Researcher: The surface our nanobody covers on bacterial S-adenosylmethionine decarboxylase is mostly helical, with acidic and basic side chains among hydrophobic ones.

The target sequence is: MARRWRHDSAGPMTFGMELILDLGGCAPEGISDAEVIRGYARELVKLIEMKPFGEPIIEHFGHDDPVTSGYTLVQLIETSSIVGHFSEKLGRAYLNIFSCRRFDSELALRFSADWFGSDEIRQTLIIR

The starting binder is: EVQLVESGGGLVQAGGSLRLSCVASGITISSFGWAWYRQPPGNERDWVATITRRFPFYADSVKGRFTVSRDNAKNTLYLQMNSLEPEDTATYYCWDPRRNIWGQGTLVTVSS

Co-folded model of the target and the binder:
Amino acid sequence: MARRWRHDSAGPMTFGMELILDLGGCAPEGISDAEVIRGYARELVKLIEMKPFGEPIIEHFGHDDPVTSGYTLVQLIETSSIVGHFSEKLGRAYLNIFSCRRFDSELALRFSADWFGSDEIRQTLIIR
Amino acid sequence: EVQLVESGGGLVQAGGSLRLSCVASGITISSFGWAWYRQPPGNERDWVATITRRFPFYADSVKGRFTVSRDNAKNTLYLQMNSLEPEDTATYYCWDPRRNIWGQGTLVTVSS
């Protein structure tokens, strides 16, 4: 194991990383407000040192299924995308932060959770 | 007509302190993120600090030296800057990311 670890110490060539966040217990006034969600996208992009590609798309839909009803966020960035779905009924946010560049995933997690007032966090970090 | 107005900048010697203020008018900023950025001469704006609902967040370059805080009753954001260094020289801006609104900035010059 140690020799294998040293063999891979420079790291394999990777495409990038994706942080998947499931945030529970979100403040209702935040996840139901497009301007709060837009502010989140703008600040997160700067915090993780990414460049936005165009304005964020923020739409409210999902009326066919009360669980999925709420806002959807799509912020293109020059290195991939930030996507979020906000369930008002469940009080939850489901976030995908994908980038071809490295970013501080722990910083992104703590910022995202506090921005929406979440006290229940599940995360998955995928190296791609 | 939403406005952010920074104040408190000036000339200070290295090792000194300054406290910046940003007053918001035309909007109440009470629950969500509010930020300080700075623009060194000839460079892009760099993130400095953000205060969200409960916690401050800081760029590594200012951790332990700067403290961001807010007074919601006065609709005011503060940046306490201690142990200032020449590389802290910049125009400091407050930013409302919800509306993408910036103040006019306040110049901080740190002399050696």
């Amino acid at each position: 194991m140690a020799r294998r670890w040293r063999h891979d110490s420079a790291g394999p060539m990777t495409f990038g990383m994706e942080l998947i966040l499931d945030l529970g217990g979100c403040a209702p006034e935040g996840i139901s407000d497009a301007e709060v969600i837009r502010g989140y996208a703008r600040e997160l992009v700067k915090l993780i040192e990414m460049k936005p590609f165009g304005e964020p798309i923020i739409e409210h839909f999902g009326h066919d299924d009360p669980v999925t009803s709420g806002y959807t966020l799509v912020q293109l960035i020059e290195t991939s995308s930030i996507v979020g779905h906000f369930s008002e009924k469940l009080g939850r946010a489901y976030l995908n932060i994908f980038s071809c560049r490295r970013f501080d995933s722990e910083l992104a997690l703590r910022f995202s959770a506090d921005w929406f007032g979440s006290d229940e966090i599940r995360q998955t970090l995928i190296i791609r | 007509e939403v406005q952010l107005v920074e104040s408190g900048g000036g000339l200070v010697q290295a090792g000194g302190s300054l406290r910046l203020s940003c007053v918001a008018s035309g909007i109440t900023i009470s629950s969500f993120g509010w930020a300080w950025y700075r623009q060194p001469p000839g460079n892009e704006r760099d993130w400095v600090a953000t205060i969200t609902r409960r916690f401050p967040f800081y760029a590594d370059s200012v951790k332990g030296r700067f403290t961001v805080s807010r007074d919601n009753a006065k609709n005011t954001l503060y940046l306490q800057m201690n142990s200032l260094e020449p590389e802290d020289t910049a125009t400091y801006y407050c930013w409302d990311p919800r509306r993408n609104i910036w103040g006019q900035g306040t110049l901080v010059t740190v002399s050696s």

Modeller: All structures and outcomes here are computed, with each edit's effect inferred from a prediction of the interface rather than measured. Numbering runs sequentially along each chain, with no antibody scheme. The starting binder is our first baseline.

Researcher: In CDR1, binder F32 rests against target E29, G30 and V36. Would F to L at position 32 strengthen the grip?

Modeller: No, the predicted grip is far weaker. The candidate has no reliable pose, so there are no new contacts to read. Leucine keeps the hydrophobic character, which suggests that this alone is not enough here. We keep F32.

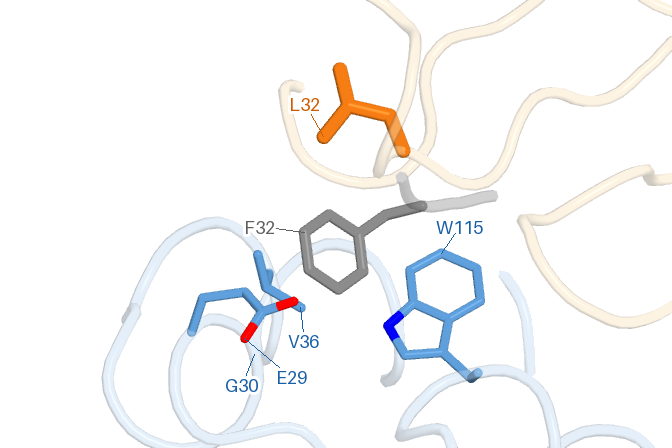
F to L at position 32, overlaid on the earlier pose near target E29, G30, V36 and W115, with the old side chain gray, the new one orange and the target blue. These views use one predicted model apiece and draw its polar contacts as dashes; the discussion ignores those that don't recur across predictions.

Researcher: After F to K at position 32, replacing that same ring, does the binder bind more or less avidly?

Modeller: Far less avidly, the prediction suggests, and its placement is uncertain. Lysine could in principle pair with target E29, but a charge beside V36 may be costly to bury. The baseline stays.

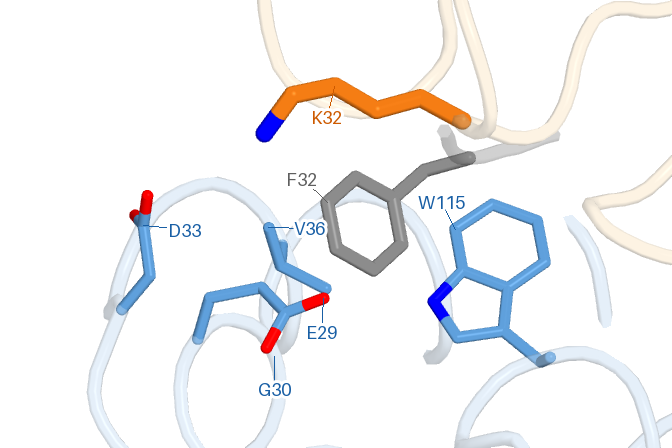
F to K at position 32, overlaid on the earlier pose near target E29, G30, D33, V36 and W115.

Researcher: Does F to Q at position 32, putting a neutral amide in the ring's place, weaken or strengthen the association?

Modeller: It weakens the predicted association greatly, again without a trustworthy pose, so F32 remains. Charge cannot be the whole problem. Leucine, lysine and glutamine are all flexible, and perhaps none has a shape that fits.

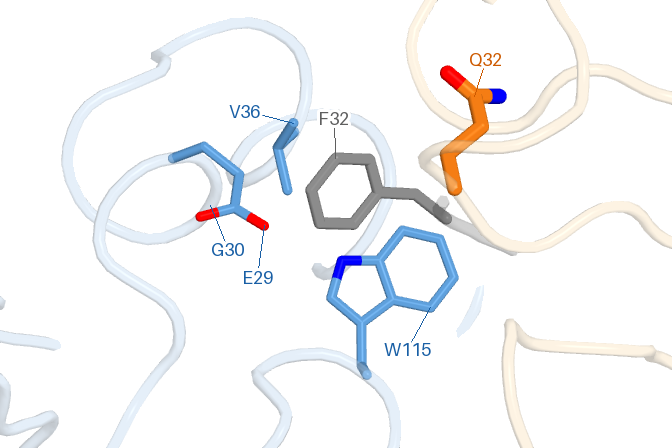
F to Q at position 32, overlaid on the earlier pose near target E29, G30, V36 and W115.

Researcher: Binder F57, in CDR2, lies against target L107, R110, F111 and D114. If F to M at position 57 were the only difference from the baseline, would binding remain the same?

Modeller: No, it is predicted to fall sharply, and no dependable complex emerges. A flat ring probably covers L107 and F111 in a way that a thin, flexible chain cannot. F57 stays.

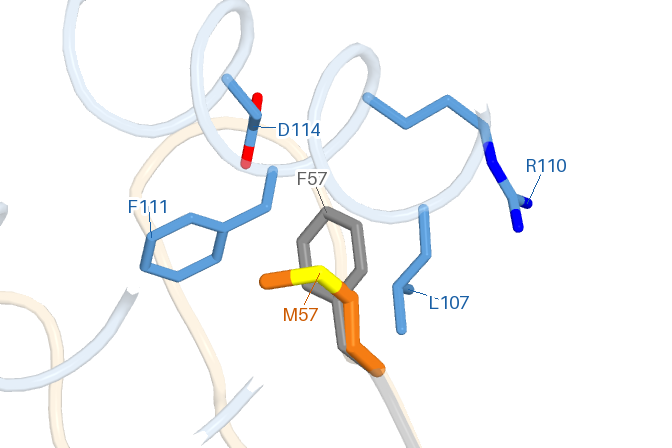
F to M at position 57, overlaid on the earlier pose near target L107, R110, F111 and D114.

Researcher: In CDR3, binder N100 leans on target R42. Is N to E at position 100 better, worse or a tie?

Modeller: Far better, by prediction, and it becomes the baseline. Binder E100 keeps the contact with R42 and adds a salt bridge, which likely outweighs the nearby negative charge of target E55. Binder F57 also reaches target L47, while binder W95 loses its packing against R42 and E43, and binder P97 loses target W115.

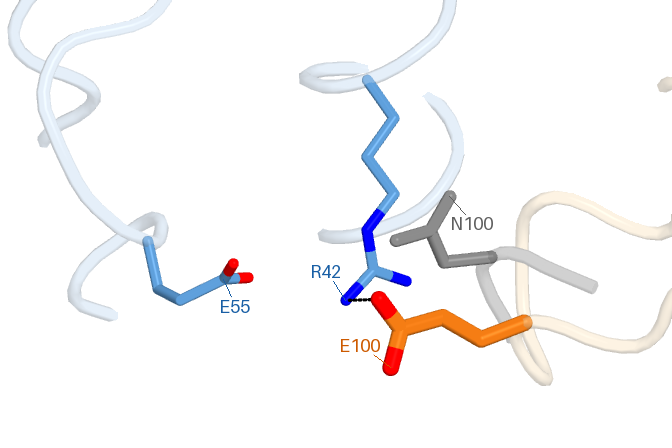
N to E at position 100, with target R42 and E55.

Researcher: Binder R54, in CDR2, makes a backbone hydrogen bond and a salt bridge to target D114. With R to K at position 54, does binding drop?

Modeller: No, predicted binding holds steady. Lysine keeps the backbone bond and lies against D114 without the salt bridge, so that charge pair seems dispensable. With nothing gained, the baseline keeps R54.

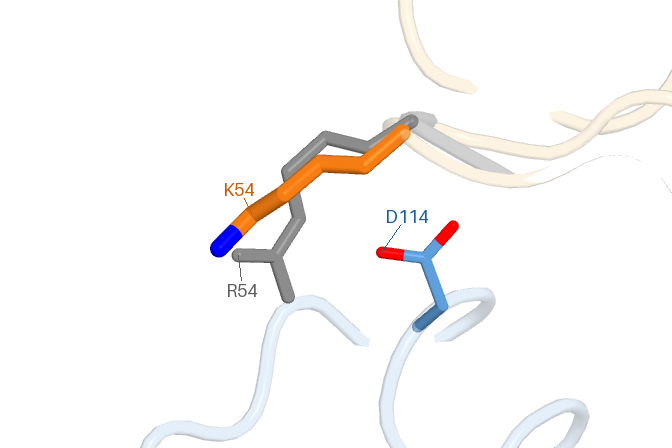
R to K at position 54, with target D114.

Researcher: The next candidate combines F to Y at position 32, A to P at position 35 and F to Q at position 55. Binder F32 touches target E29, G30 and V36, A35 grazes target E43, and F55 contacts target D114, including through a backbone hydrogen bond. Would these strengthen the grip?

Modeller: No, the modelled grip is much weaker, with no credible pose, and all three are dropped. Proline could disturb the strand at the end of CDR1, but no single edit can be blamed.

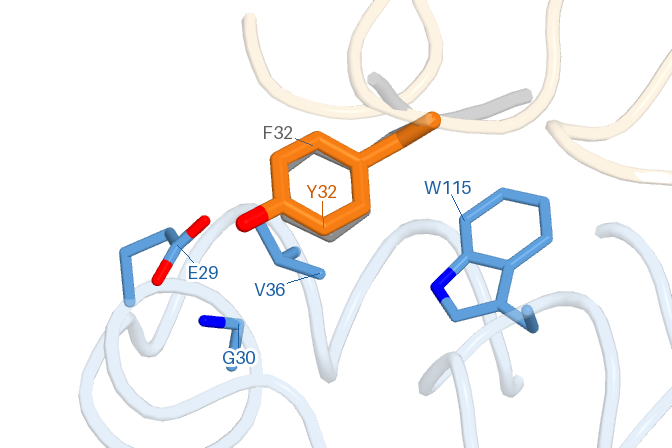
F to Y at position 32, with target E29, G30, V36 and W115.

Researcher: Binder R98, in CDR3, rests on target E35 and V36. After R to P at position 98, is binding more or less avid?

Modeller: Apparently neither; predicted binding looks unchanged. Proline covers the same two residues, so the positive charge seems unnecessary. Binder P97 regains target W115 but loses its backbone hydrogen bond to R42, possibly an even trade. R98 stays in the baseline.

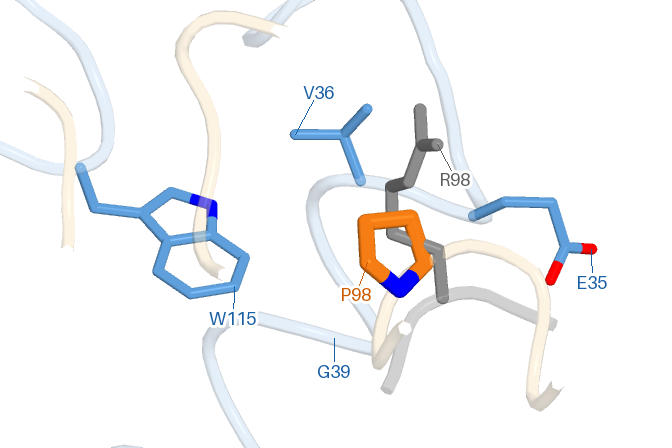
R to P at position 98, with target E35, V36, G39 and W115.

Researcher: Binder F32 still sits against target E29, G30 and V36. Does F to V at position 32 weaken or strengthen the association?

Modeller: It strengthens the predicted association, and V32 joins E100 in the baseline. Valine gives up E29 and G30, keeps V36 and reaches target W115, while binder R53 gains target F116. A compact side chain, branched near the backbone, may settle here better than the ring or the longer flexible chains. The contacts don't explain why leucine fares so much worse than phenylalanine, though those earlier candidates also lack E100.

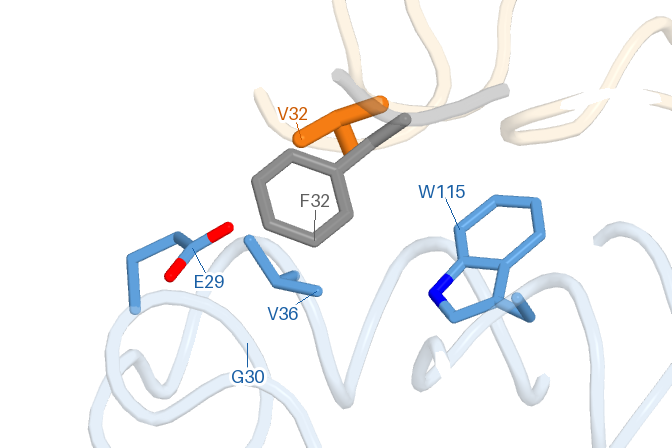
F to V at position 32, with target E29, G30, V36 and W115.

Researcher: Next door, binder G33 only brushes target W115. If G to D at position 33 were the sole difference, would binding remain the same?

Modeller: No, it is expected to decrease steeply, and the binder finds no convincing placement. There may be little room beside the tryptophan, especially for a carboxylate that needs water or a polar partner. We keep G33.

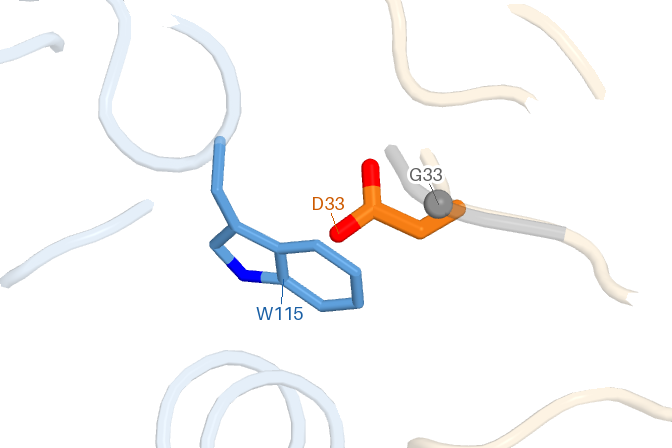
G to D at position 33, overlaid on the earlier pose near target W115.

Researcher: Consider T to G at position 52, R to K at position 53 and W to F at position 95. In CDR2, T52 touches target F111, D114 and W115 and hydrogen-bonds to D114. R53 forms a salt bridge with target E29 and contacts the stretch from D114 to G117. In CDR3, W95 hydrogen-bonds to target E43. Better, worse or a tie?

Modeller: Far worse, in the prediction, so the baseline stands. Binder G52 hardly reaches D114, and K53 retains only a backbone bond to D114 and contact with G117. Binder F95 lies against R42 but cannot donate a hydrogen bond to E43, which binder W47 now does. The combined losses plausibly explain the result, though their shares are unknown.

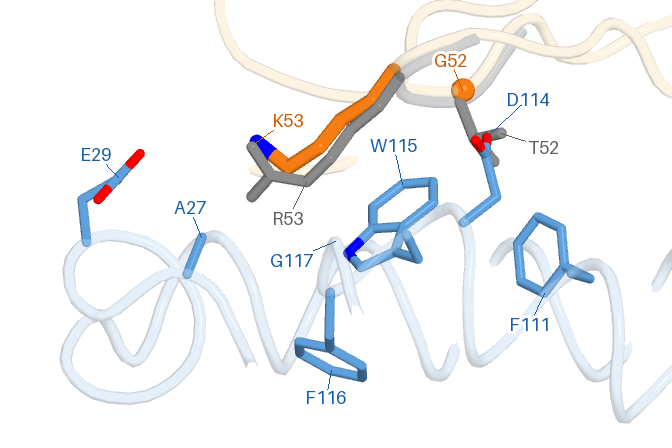
R to K at position 53 and T to G at position 52, with target A27, E29, F111 and D114 to G117.

Researcher: Binder F57 now covers target L47, L107, R110 and F111. With F to R at position 57, does binding drop?

Modeller: Yes, predicted binding drops heavily, leaving no reliable pose. Arginine would bring a charge into a largely hydrophobic patch, next to the positive R110. Taken with methionine, this suggests the site prefers an aromatic ring. F57 is retained.

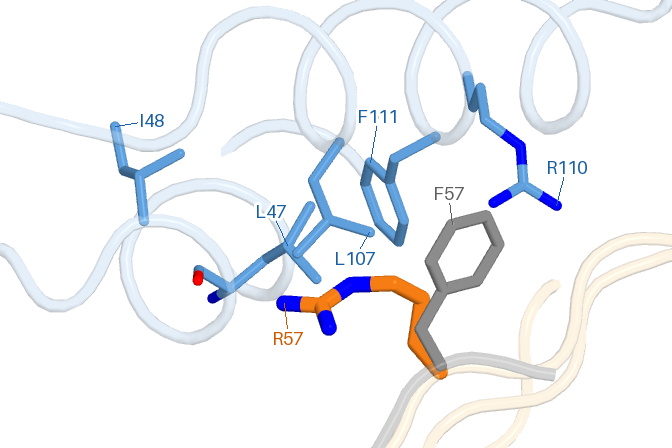
F to R at position 57, overlaid on the earlier pose near target L47, I48, L107, R110 and F111.

Researcher: Binder P97 sits against target G39 and E43, with a backbone hydrogen bond to R42. Would P to F at position 97 strengthen the grip?

Modeller: No, the computed grip weakens greatly, and proline stays. The ring touches G39 and W115, but loses E43 and the R42 bond. Binder T50 and W95 each lose a contact with E43, and E100 stops packing against R42, although binder W47 gains a hydrogen bond to E43. The bulkier residue probably pushes CDR3 off its close fit to the helix.

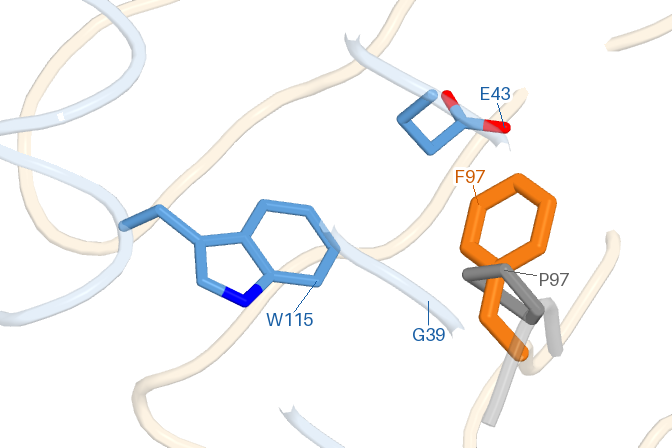
P to F at position 97, with target G39, E43 and W115.

Researcher: Now take G to A at position 33, F to Y at position 55 and W to V at position 95. Binder G33 skims target W115, F55 contacts D114 and has a backbone bond to it, and W95 hydrogen-bonds to E43. Is binding more or less avid afterwards?

Modeller: Much less avid, as modelled, so none is adopted. Binder A33 meets W115, Y55 lies against R110 and D114 without the backbone bond, and V95 has no lasting contact. Binder R54 and R98 add packing, but V32 loses V36, T50 its packing on E43, and T52 loses W115. The two lost hydrogen bonds may matter, but these edits cannot be separated.

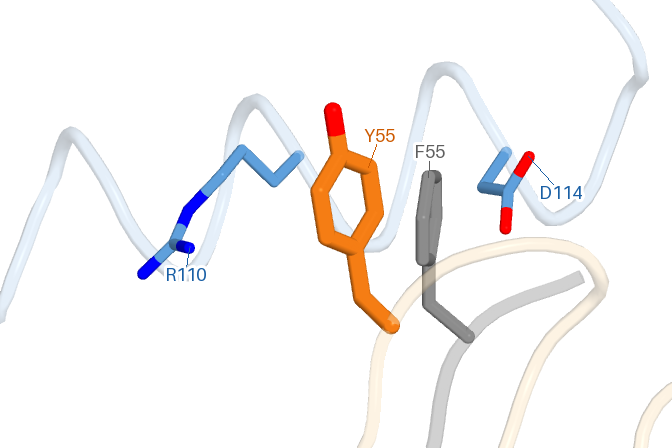
F to Y at position 55, with target R110 and D114.

Researcher: Another candidate has R to K at position 54, F to L at position 55 and R to P at position 98. Binder R54 and F55 both make backbone bonds to target D114, with R54 adding a salt bridge and F55 packing. R98 rests on target E35 and V36. Does this weaken or strengthen the association?

Modeller: It strengthens the predicted association, and all three enter the baseline. Both backbone bonds survive, L55 still lies against D114, and P98 covers E35 and V36. Binder P97 gains W115. The D114 salt bridge goes, as do P97's bond to R42 and binder Y37's contact with target K46. K54 and P98 each tie on an earlier baseline, but L55 is never tested alone, so the credit belongs to the combination.

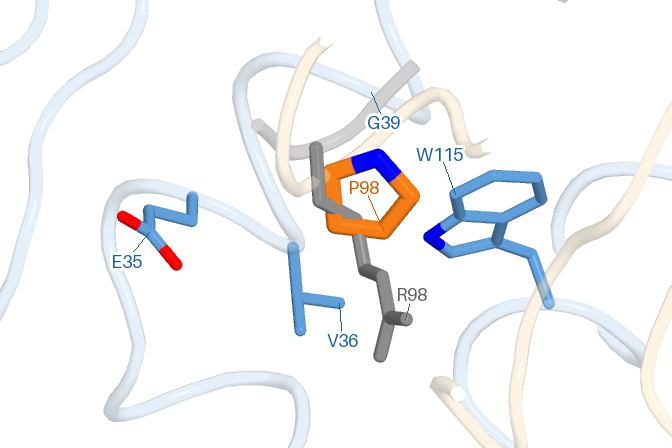
R to P at position 98, with target E35, V36, G39 and W115.

Researcher: Suppose L to E at position 55, P to Y at position 97 and R to F at position 99 are the only differences. Binder L55 holds target D114, P97 touches G39, E43 and W115, and R99 scarcely reaches E35. Would binding remain the same?

Modeller: No, it is predicted to decrease greatly, and the baseline is unchanged. Binder E55 keeps the backbone bond and pairs with target R110, but sits close to the like charge of D114. Y97 keeps proline's partners and hydrogen-bonds to E43, while F99 makes no stable contact. Binder D46 pairs with target K46, yet binder Y37 loses its E43 bond and T52 its packing on F111 and D114. Repulsion and added bulk could both outweigh the new bonds.

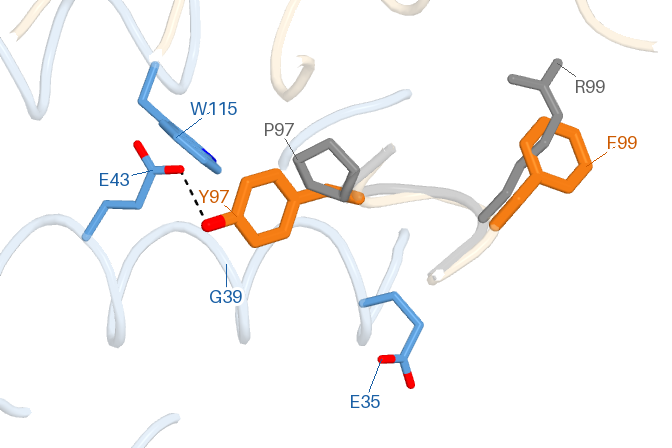
P to Y at position 97 and R to F at position 99, with the old binder overlaid on the new pose near target E35, G39, E43 and W115.

Researcher: Binder G33 still just grazes target W115. Is G to P at position 33 better, worse or a tie?

Modeller: Worse, by prediction, so glycine stays. Proline packs against W115 and binder T50 gains F111, but V32 loses W115, T50 loses packing on E43, and R53 loses a hydrogen bond to the D114 backbone. As with aspartate, a side chain here may crowd its neighbours or restrict the backbone.

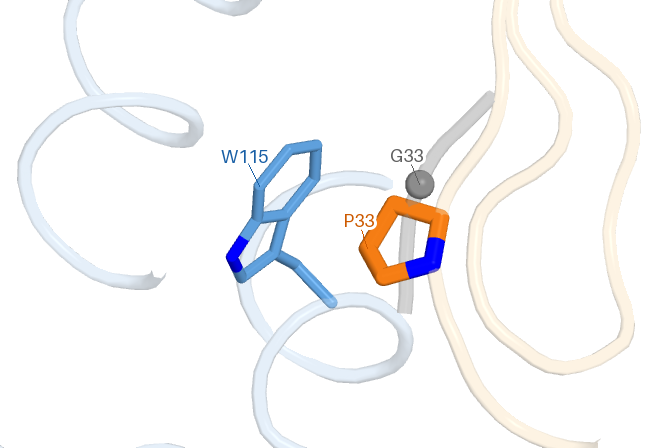
G to P at position 33, with target W115.

Researcher: Binder R99, in CDR3, has only a glancing contact with target E35. With R to K at position 99, does binding drop?

Modeller: No, it holds steady in the prediction. Lysine forms a salt bridge with E35, and binder P98 gains W115. The charge pair may be too exposed to water to add much. The baseline keeps R99.

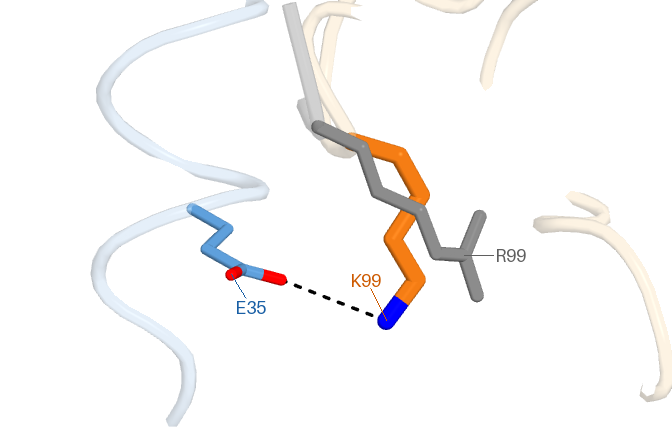
R to K at position 99, with target E35.

Researcher: Which design comes out best overall?

Modeller: The one carrying V32, K54, L55, P98 and E100. It has a confidently modelled interface and is predicted to bind far better than the start.

Its sequence is: EVQLVESGGGLVQAGGSLRLSCVASGITISSVGWAWYRQPPGNERDWVATITRKLPFYADSVKGRFTVSRDNAKNTLYLQMNSLEPEDTATYYCWDPPREIWGQGTLVTVSS

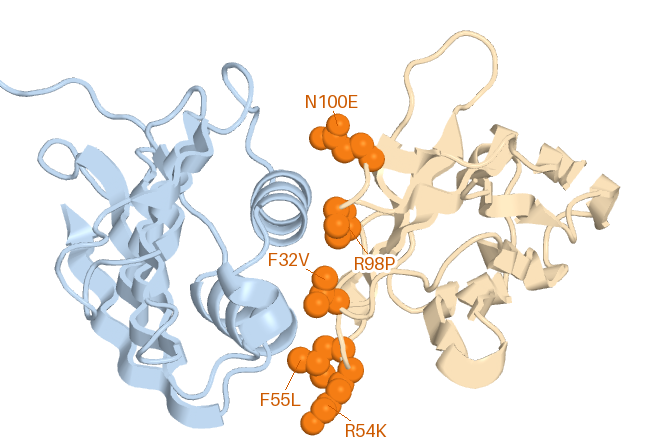
The whole final complex, with the target pale blue, the binder pale orange and the side chains that differ from the start as orange spheres.

Researcher: So what does this target want from a binder?

Modeller: The predictions favor glutamate at binder position 100 to pair with target R42, and phenylalanine at 57 over target L47, L107, R110 and F111. Near target V36 and W115, they favor compact valine at 32 beside glycine at 33, and proline at 97 against the helix at G39.

The favored design also holds target D114 through binder T52 and backbone bonds from positions 53 to 55, pairs R53 with target E29, and hydrogen-bonds to target E43 through Y37, T50 and W95. Those contacts look worth preserving, though none is tested in isolation. Position 54 or 99 accepts arginine or lysine, and 98 accepts arginine or proline.

The predictions argue against leucine, lysine or glutamine at 32, aspartate or proline at 33, methionine or arginine at 57, and a large ring at 97. They give no reason to sacrifice a close fit for an extra salt bridge.